A binder for this site on a PIN domain nuclease from Verrucomicrobiae must cover a chemically mixed surface, where aromatic and aliphatic side chains lie close to acidic, basic and hydroxyl groups. The problem is to bury the nonpolar parts without leaving the polar ones stripped of water and short of partners. All structures and binding effects described here are computed, and none has been measured.

The target sequence is: MPFLLDTCAILFIAEGTTELSPETLRQIDAAPPGQVFVSAISLGELACLQDRGRITLTKHWRTWWDELLKFTGWICLPITDQVMAEAYSLPPPIHRDPADLSLIATARLERLTLVTTDRKILDYPHVATIS

The starting design, an 85-residue minibinder, is: SLEERKKREIDELDKLAKDVAKALKKFLGTKAGKEAKEFLKAHRAAVNEVKKDIEEFDPDPQIVAILINSLRRQGESEKEKLEKQ

Modelled complex:
């Protein structure tokens, strides 16, 4: 029931695009207050993407992120040493960048369903996912 | 035209609330009527909160779009749910 959004899922929802299924969007909408989570790693990814010109946000990523949380009520989870230890202890097979590993670890430790369209994450059998 | 954008956002929310109320009206006199009434009350309150936030804080248009689209999907999902009952 509780969800963790990956970075692309945040952007798909913000852009109103159709990469997430209608059923997934309905489940996110139906989640009780405090049951939709994002990770601080996604703040870092958005900052990097904006700085490199890979995404367009109408405001600076720092302000954009603060407004996202304030008005959606989504909860940002920190990147702790426990998260990073879990990320690098994940069962094989896994070849993922540190951001993906952090998201998977966060979802496992917090017992969240990771919302993602990345096929390699969806095919990973040791984390609950939806798309 | 900041004021024109805010007006379009407010008008969209008003239309959305009216459309959802219209779509659920047929259920109010049925055995699903209590659920429909409770949903409409909560949905209208949520719409009004977003309108208040737009007027008070002028949030980023992308963030406003997230909120509007979620409220629209919630109305569509409730209609589909009640039709199956």
């Amino acid at each position: 029931m509780p969800f963790l959004l990956d970075t692309c899922a945040i952007l798909f929802i913000a852009e109103g695009t159709t990469e997430l299924s209608p059923e997934t969007l309905r489940q996110i909408d139906a989640a009780p207050p405090g049951q939709v989570f994002v990770s601080a790693i996604s703040l870092g990814e958005l900052a990097c993407l904006q700085d490199r010109g890979r995404i367009t946000l109408t405001k600076h990523w720092r302000t954009w992120w603060d407004e996202l949380l304030k008005f959606t009520g989504w909860i940002c989870l920190p990147i702790t040493d426990q998260v990073m230890a879990e990320a690098y202890s994940l069962p094989p097979p896994i070849h993922r960048d540190p951001a993906d590993l952090s998201l998977i670890a966060t979802a496992r430790l917090e017992r969240l369903t990771l919302v993602t369209t990345d096929r390699k994450i969806l095919d990973y059998p040791h984390v609950a996912t939806i798309s | 035209s900041l004021e024109e954008r805010k007006k379009r956002e407010i008008d969209e929310l008003d239309k959305l609330a009216k459309d959802v109320a219209k779509a659920l009206k047929k259920f109010l006199g049925t055995k699903a009527g209590k659920e429909a009434k409770e949903f409409l009350k909560a949905h209208r309150a949520a719409v009004n909160e977003v309108k208040k936030d737009i007027e008070e804080f002028d949030p980023d248009p992308q963030i406003v779009a997230i909120l509007i689209n979620s409220l629209r999907r919630q109305g569509e999902s409730e209609k589909e749910k009640l039709e199956k009952q």

The binder engages the target mainly through its third helix and the preceding loop. Binder Asp53, Phe57, Pro59, Ile63 and Leu67 gather around target Phe71, while binder Ile66 rests on target Ile13 and Ala14. Binder Asp60 and Gln62 form hydrogen bonds in the region of target Thr58 and Trp64. Farther along the helix, binder Ser70 and Arg73 meet target Asp29. Every mutation is made in the binder, and each mutant is built from and compared with the current lead, initially the starting design.

Mutating glutamine 62 to glutamate has a large negative predicted effect. The glutamine hydrogen bonds to target Trp64, whereas the glutamate only grazes that residue and target Ala14, Thr56, Leu57 and Thr58. Binder Leu67 also loses contact with target Thr72. A carboxylate is costly to remove from water, and in this setting it appears to find no hydrogen bond that would repay the cost.

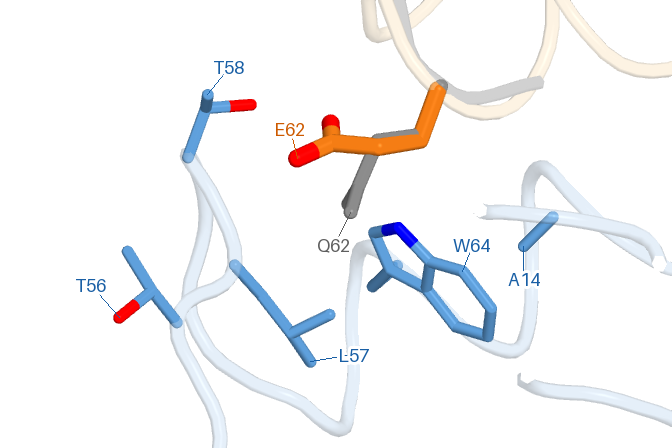
Glutamine 62 to glutamate, with the old side chain in gray, the new one in orange, and target Ala14, Thr56, Leu57, Thr58 and Trp64 in blue. The close-ups each come from a single predicted structure, whose polar contacts are dashed; the discussion ignores those that don't recur across predictions.

The mutant combining aspartate 58 to serine with isoleucine 63 to methionine scores below the current lead. The serine gives up a marginal contact with target Lys59, and the methionine keeps the isoleucine's partners, target Trp64, Glu67, Leu68 and Phe71. Nearby, binder Asp60 shifts its packing from target Trp64 to Thr58, and binder Leu67 leaves target Thr72. The longer, more flexible methionine may disturb its neighbors, although the serine could also be responsible.

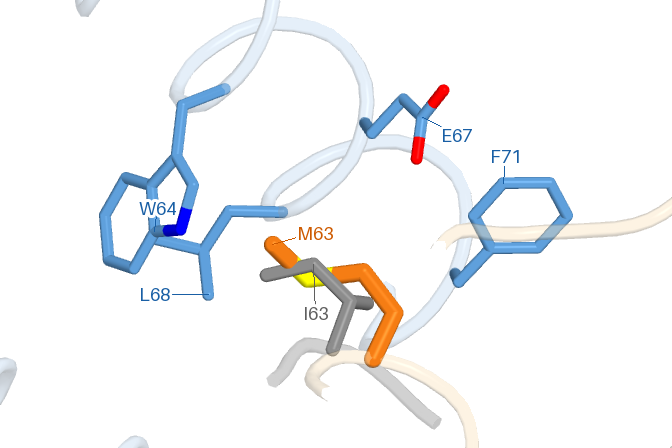
Isoleucine 63 to methionine, shown with target Trp64, Glu67, Leu68 and Phe71.

Changing serine 70 to lysine is expected to enhance affinity. The serine's hydrogen bond to target Asp29 gives way to packing of the lysine against the same residue, and binder Leu67 loses its contact with target Thr72. No salt bridge is modelled for the lysine, but a positive charge near the carboxylate plausibly helps. This mutant becomes the current lead, and Lys70 is carried forward.

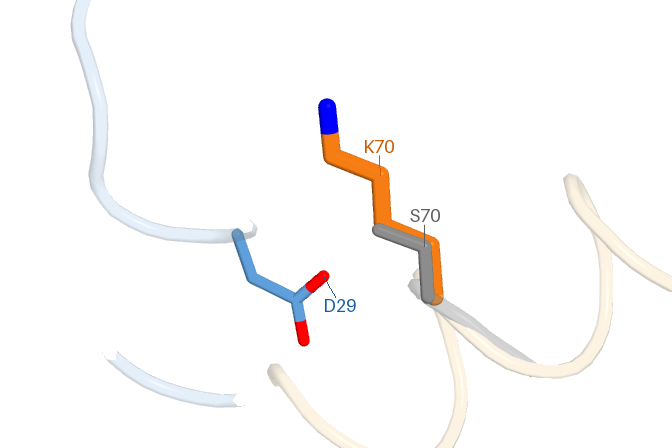
Serine 70 to lysine, shown with target Asp29.

With arginine 73 changed to glutamate, the design scores far below the current lead. The arginine lies against target Leu25 and forms a salt bridge with target Asp29, whereas the mutant cannot be placed reliably on the target. Loss of the ion pair is a likely cause, perhaps compounded by repulsion between carboxylates.

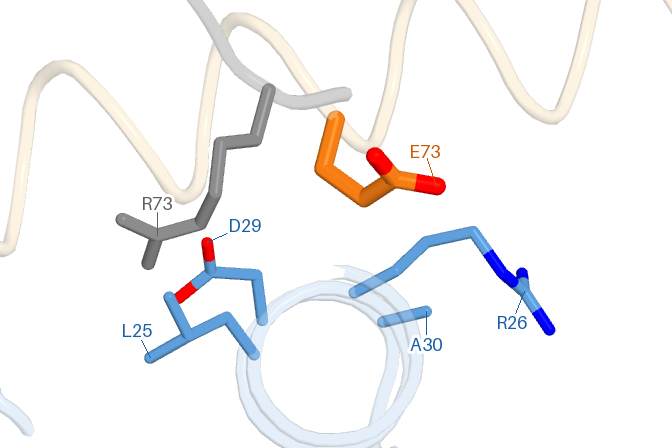
Arginine 73 to glutamate, shown with target Leu25, Arg26, Asp29 and Ala30.

The predicted effect of aspartate 60 to leucine is roughly neutral. The leucine loses the hydrogen bond to target Thr58, but retains packing on target Lys59 and Trp64 and the backbone hydrogen bond to target Glu67, against which it now also packs. Binder Leu67 regains target Thr72, and binder Gln74 hydrogen bonds to the backbone of target Asp29. These gains may offset the loss, and the acidic side chain seems dispensable. The lead keeps Asp60.

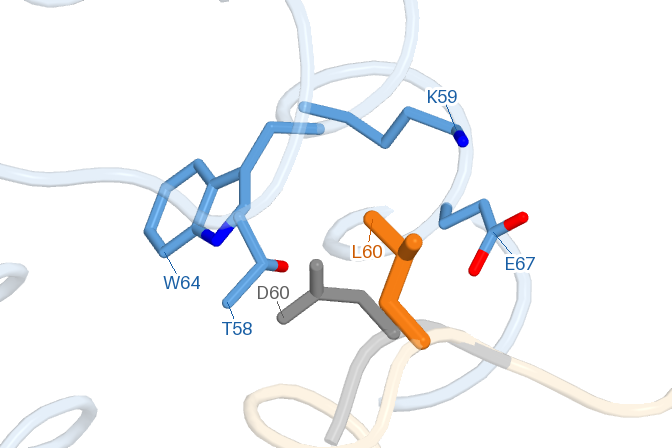
Aspartate 60 to leucine, shown with target Thr58, Lys59, Trp64 and Glu67.

Replacing arginine 73 with glutamine is expected to reduce affinity sharply. No dependable binding geometry emerges to succeed the arginine's contacts with target Leu25 and Asp29. Because glutamine is neutral, repulsion alone cannot account for the sensitivity of this position. A shorter hydrogen bond donor appears to be a poor substitute for the charged guanidinium group.

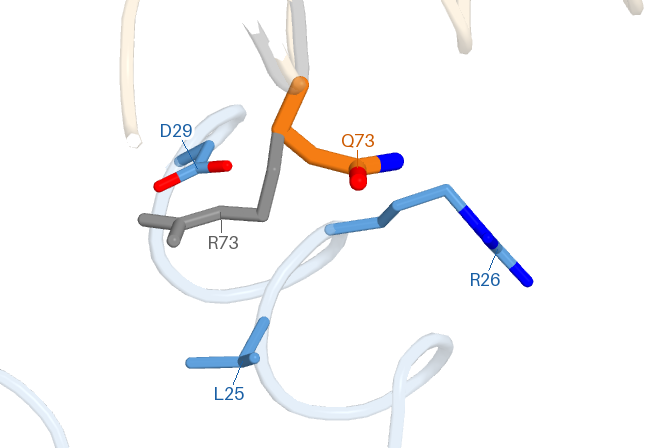
Arginine 73 to glutamine, with the mutant laid onto the earlier design's pose beside target Leu25, Arg26 and Asp29.

Together, phenylalanine 57 to asparagine and leucine 67 to valine have a strongly negative predicted effect. The phenylalanine packs against target Lys70 and Phe71, while the asparagine makes only glancing contact with the former. The valine still reaches target Phe71, and binder Gln74 gains a hydrogen bond to the backbone of target Asp29. Lost aromatic packing is an attractive explanation, but both mutations remove nonpolar surface and their effects cannot be separated.

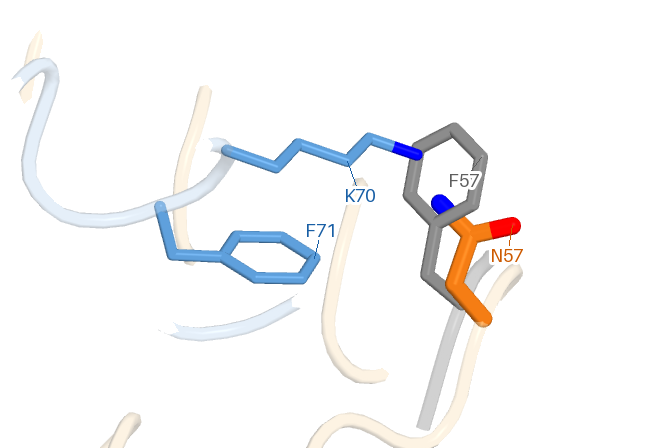
Phenylalanine 57 to asparagine, shown with target Lys70 and Phe71.

The isoleucine 66 to alanine mutant scores far below the current lead. Firm packing on target Ile13 and Ala14 dwindles to slight contact, and binder Ile63 also loses target Phe71. A methyl group is probably too small to fill this hydrophobic site, and the resulting looseness seems to spread along the helix.

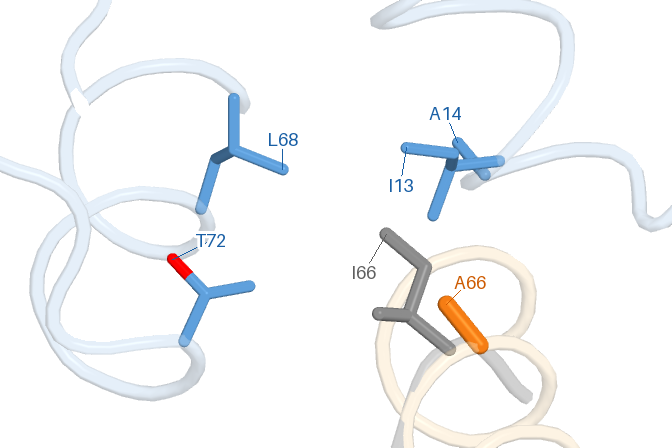
Isoleucine 66 to alanine, shown with target Ile13, Ala14, Leu68 and Thr72.

For lysine 70 to asparagine, the predicted effect is large and negative. The lysine rests on target Asp29, but the asparagine mutant has no trustworthy placement. Losing length and positive charge could both matter. Since the starting design is modelled in place with a neutral serine here, the missing charge may not explain the whole decline.

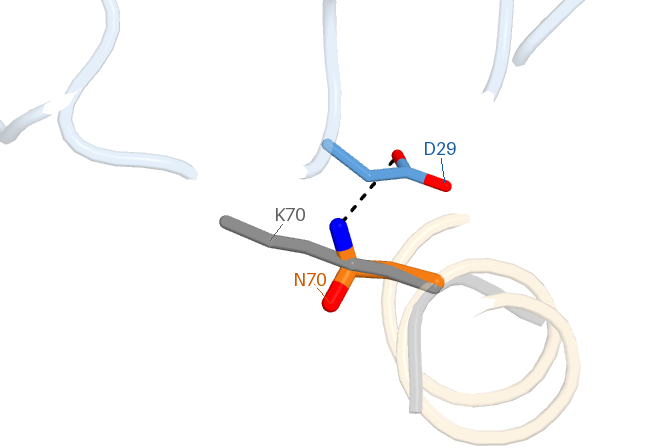
Lysine 70 to asparagine, shown with target Asp29.

A mutant carrying isoleucine 63 to valine and glutamate 80 to tyrosine scores about level with the current lead. The valine no longer reaches target Trp64 but keeps target Glu67, Leu68 and Phe71. The glutamate only brushes target Arg26, and the tyrosine finds no stable partner. A slightly smaller branched side chain thus appears acceptable at position 63, though neither mutation is retained.

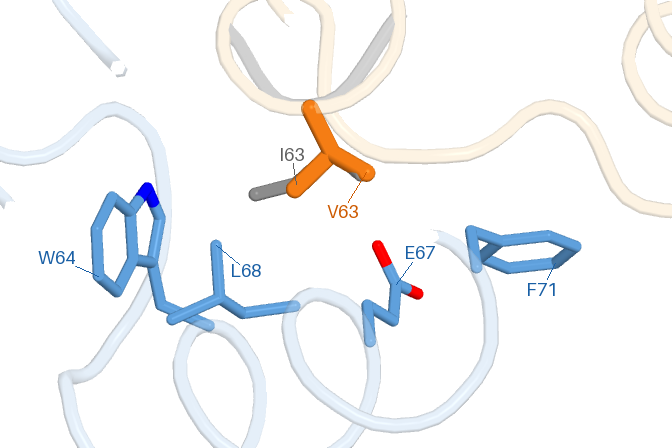
Isoleucine 63 to valine, shown with target Trp64, Glu67, Leu68 and Phe71.

Pairing glutamine 62 to histidine with isoleucine 63 to tryptophan is expected to reduce affinity greatly. Both original residues engage target Trp64, with the isoleucine also contacting target Glu67, Leu68 and Phe71. The mutant's position on the target is too uncertain for contacts to be assigned. Adjacent rigid rings may crowd this region, but neither can be blamed individually.

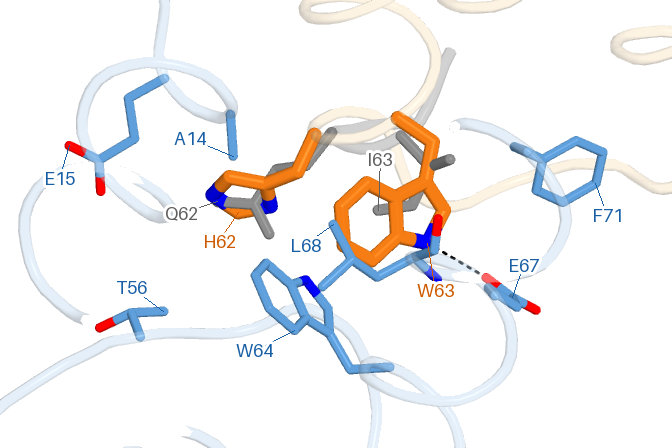
Glutamine 62 to histidine and isoleucine 63 to tryptophan, shown with target Ala14, Glu15, Thr56, Trp64, Glu67, Leu68 and Phe71.

Arginine 73 to leucine scores far below the current lead. Leucine might in principle pack on target Leu25, but it cannot pair with target Asp29, and the complex again lacks a reliable geometry. Acidic, neutral polar and hydrophobic replacements all fare similarly, which points to the salt bridge as the important feature of the arginine.

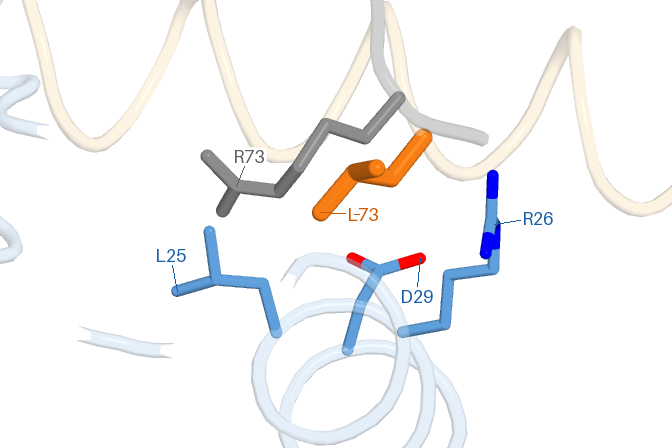
Arginine 73 to leucine, shown with target Leu25, Arg26 and Asp29.

The combination of proline 59 to isoleucine and aspartate 60 to serine has a positive predicted effect. Like the proline, the isoleucine packs on target Phe71. The serine loses target Trp64 but preserves the hydrogen bond to target Thr58, the packing on target Lys59 and the backbone hydrogen bond to target Glu67. The gains appear next door, where binder Pro61 packs on target Thr58 and binder Gln62 hydrogen bonds to the backbone of target Thr56 and Thr58. The altered loop may let the start of the helix seat more closely, an effect that cannot be assigned to either mutation alone. Ile59 and Ser60 join Lys70 in the new current lead.

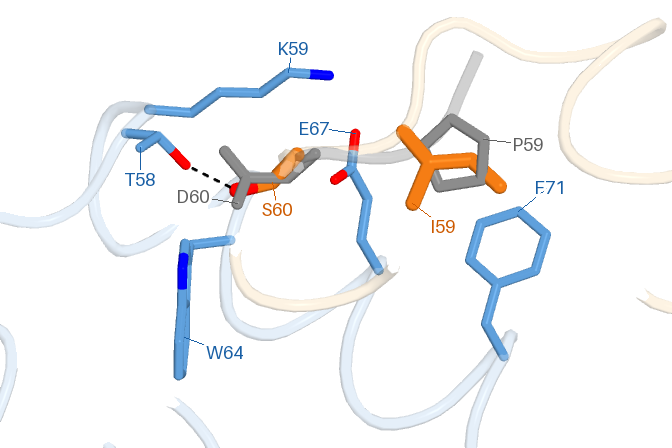
Proline 59 to isoleucine and aspartate 60 to serine, shown with target Thr58, Lys59, Trp64, Glu67 and Phe71.

Introducing isoleucine 66 to phenylalanine alongside glutamine 74 to tyrosine is expected to reduce affinity. In the current lead, the isoleucine contacts target Ile13, Ala14 and Trp74, and the phenylalanine exchanges Ala14 for target Thr72. The tyrosine forfeits the glutamine's hydrogen bond to the backbone of target Asp29 and makes no lasting contact. Binder Gln62 gains packing and a hydrogen bond at target Ala14 but stops packing on target Trp64, binder Ile63 leaves target Phe71, and binder Glu80 forms a salt bridge with target Arg26. The ring at position 66 may displace the helix, although the lost bond at position 74 could also contribute.

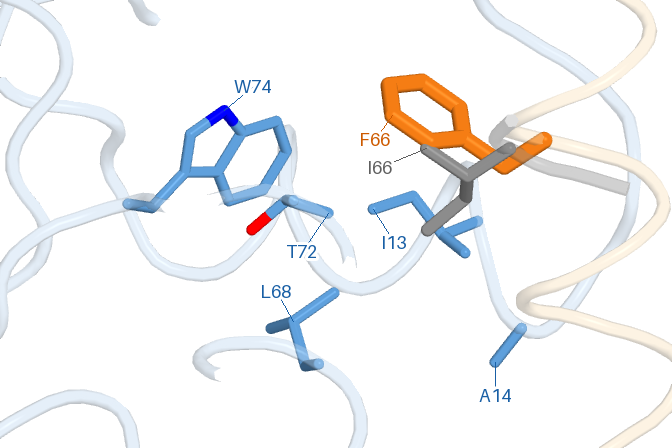
Isoleucine 66 to phenylalanine, shown with target Ile13, Ala14, Leu68, Thr72 and Trp74.

When phenylalanine 57 to valine accompanies isoleucine 66 to glutamine, the predicted effect is strongly negative. The valine loses target Lys70 and scarcely reaches target Phe71. The glutamine stays on target Ile13 and Ala14 but loses target Trp74. Binder Leu67 also parts from target Thr72, and binder Gln74 from the backbone of target Asp29. Reduced aromatic packing and a polar amide in a hydrophobic site are both plausible causes.

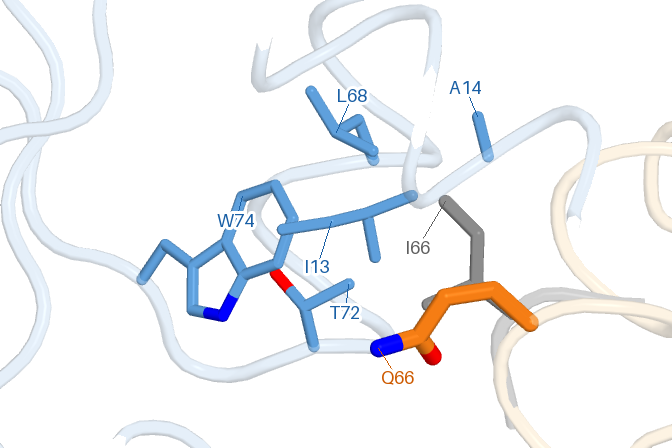
Isoleucine 66 to glutamine, shown with target Ile13, Ala14, Leu68, Thr72 and Trp74.

Aspartate 53 to asparagine with glutamine 62 to glutamate leaves predicted affinity essentially unchanged. Either residue at position 53 packs on target Phe71. The glutamate gives up the backbone of target Thr56 and the packing on target Leu57, but keeps hydrogen bonds and packing with target Thr58 and Trp64. Binder Ser60 trades its hydrogen bond to target Thr58 for one to target Glu67. Unlike in the starting design, the carboxylate at position 62 now has polar partners, perhaps because of the altered loop, though compensation by the asparagine cannot be excluded. The lead stays as it is.

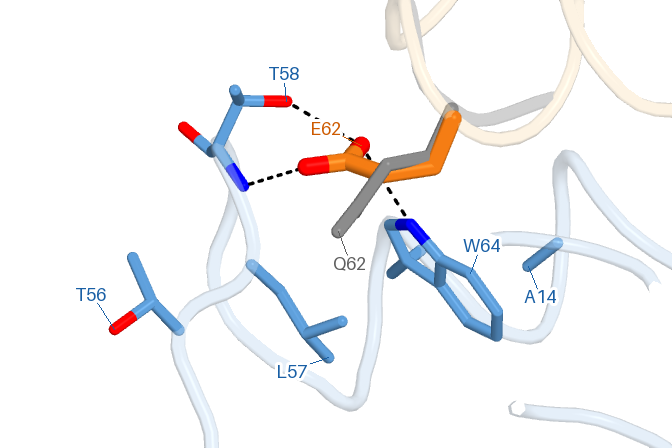
Glutamine 62 to glutamate, shown with target Ala14, Thr56, Leu57, Thr58 and Trp64.

The mutant with isoleucine 66 to valine and glutamate 80 to leucine scores on a par with the current lead. The valine holds target Ile13 and Ala14 while losing target Trp74, and binder Gln62 no longer packs on target Trp64. Neither residue at position 80 contacts the target consistently. Valine seems to retain enough branched hydrophobic bulk for position 66, but neither mutation is adopted.

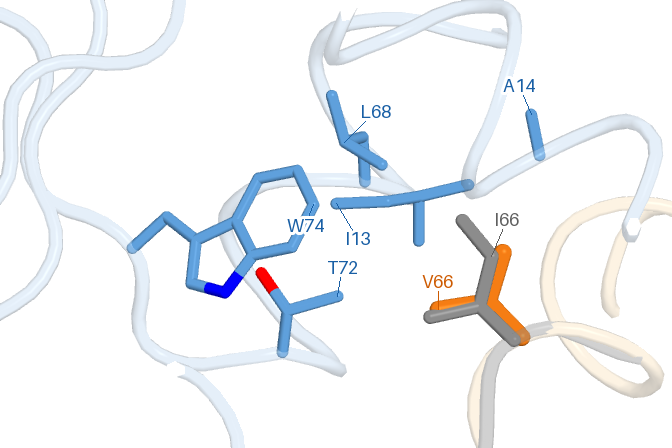
Isoleucine 66 to valine, shown with target Ile13, Ala14, Leu68, Thr72 and Trp74.

The best design overall carries proline 59 to isoleucine, aspartate 60 to serine and serine 70 to lysine. It scores far above the starting design, and its interface is predicted with confidence.

Its sequence is: SLEERKKREIDELDKLAKDVAKALKKFLGTKAGKEAKEFLKAHRAAVNEVKKDIEEFDISPQIVAILINKLRRQGESEKEKLEKQ

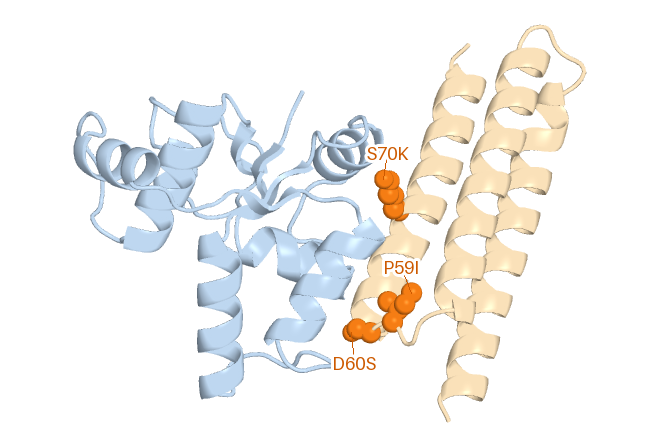
The whole final complex, with the target in pale blue, the binder in pale orange and the side chains that differ from the start as orange spheres.

For this target, the predictions favor basic side chains facing target Asp29: arginine at binder position 73 to form the salt bridge, and lysine at 70 beside it. They also favor a hydrophobic center, with medium-sized branched side chains at binder positions 63 and 66, where isoleucine serves well and valine appears tolerated. Binder Phe57 and Leu67 are best kept against target Phe71, although the evidence for them comes only from paired mutations. Near target Thr58 and Trp64, the favored arrangement is binder Ile59 and Ser60 together, with Gln62 supplying hydrogen bonds. Binder position 80 appears to matter little.

The predictions argue against glutamate, glutamine or leucine at binder position 73, asparagine at 70, alanine at 66, and a carboxylate at 62 that lacks hydrogen bond partners. Less certainly, they disfavor bulky rings at 62, 63 or 66, methionine at 63, a polar side chain at 66, and small replacements for the aromatic ring at 57.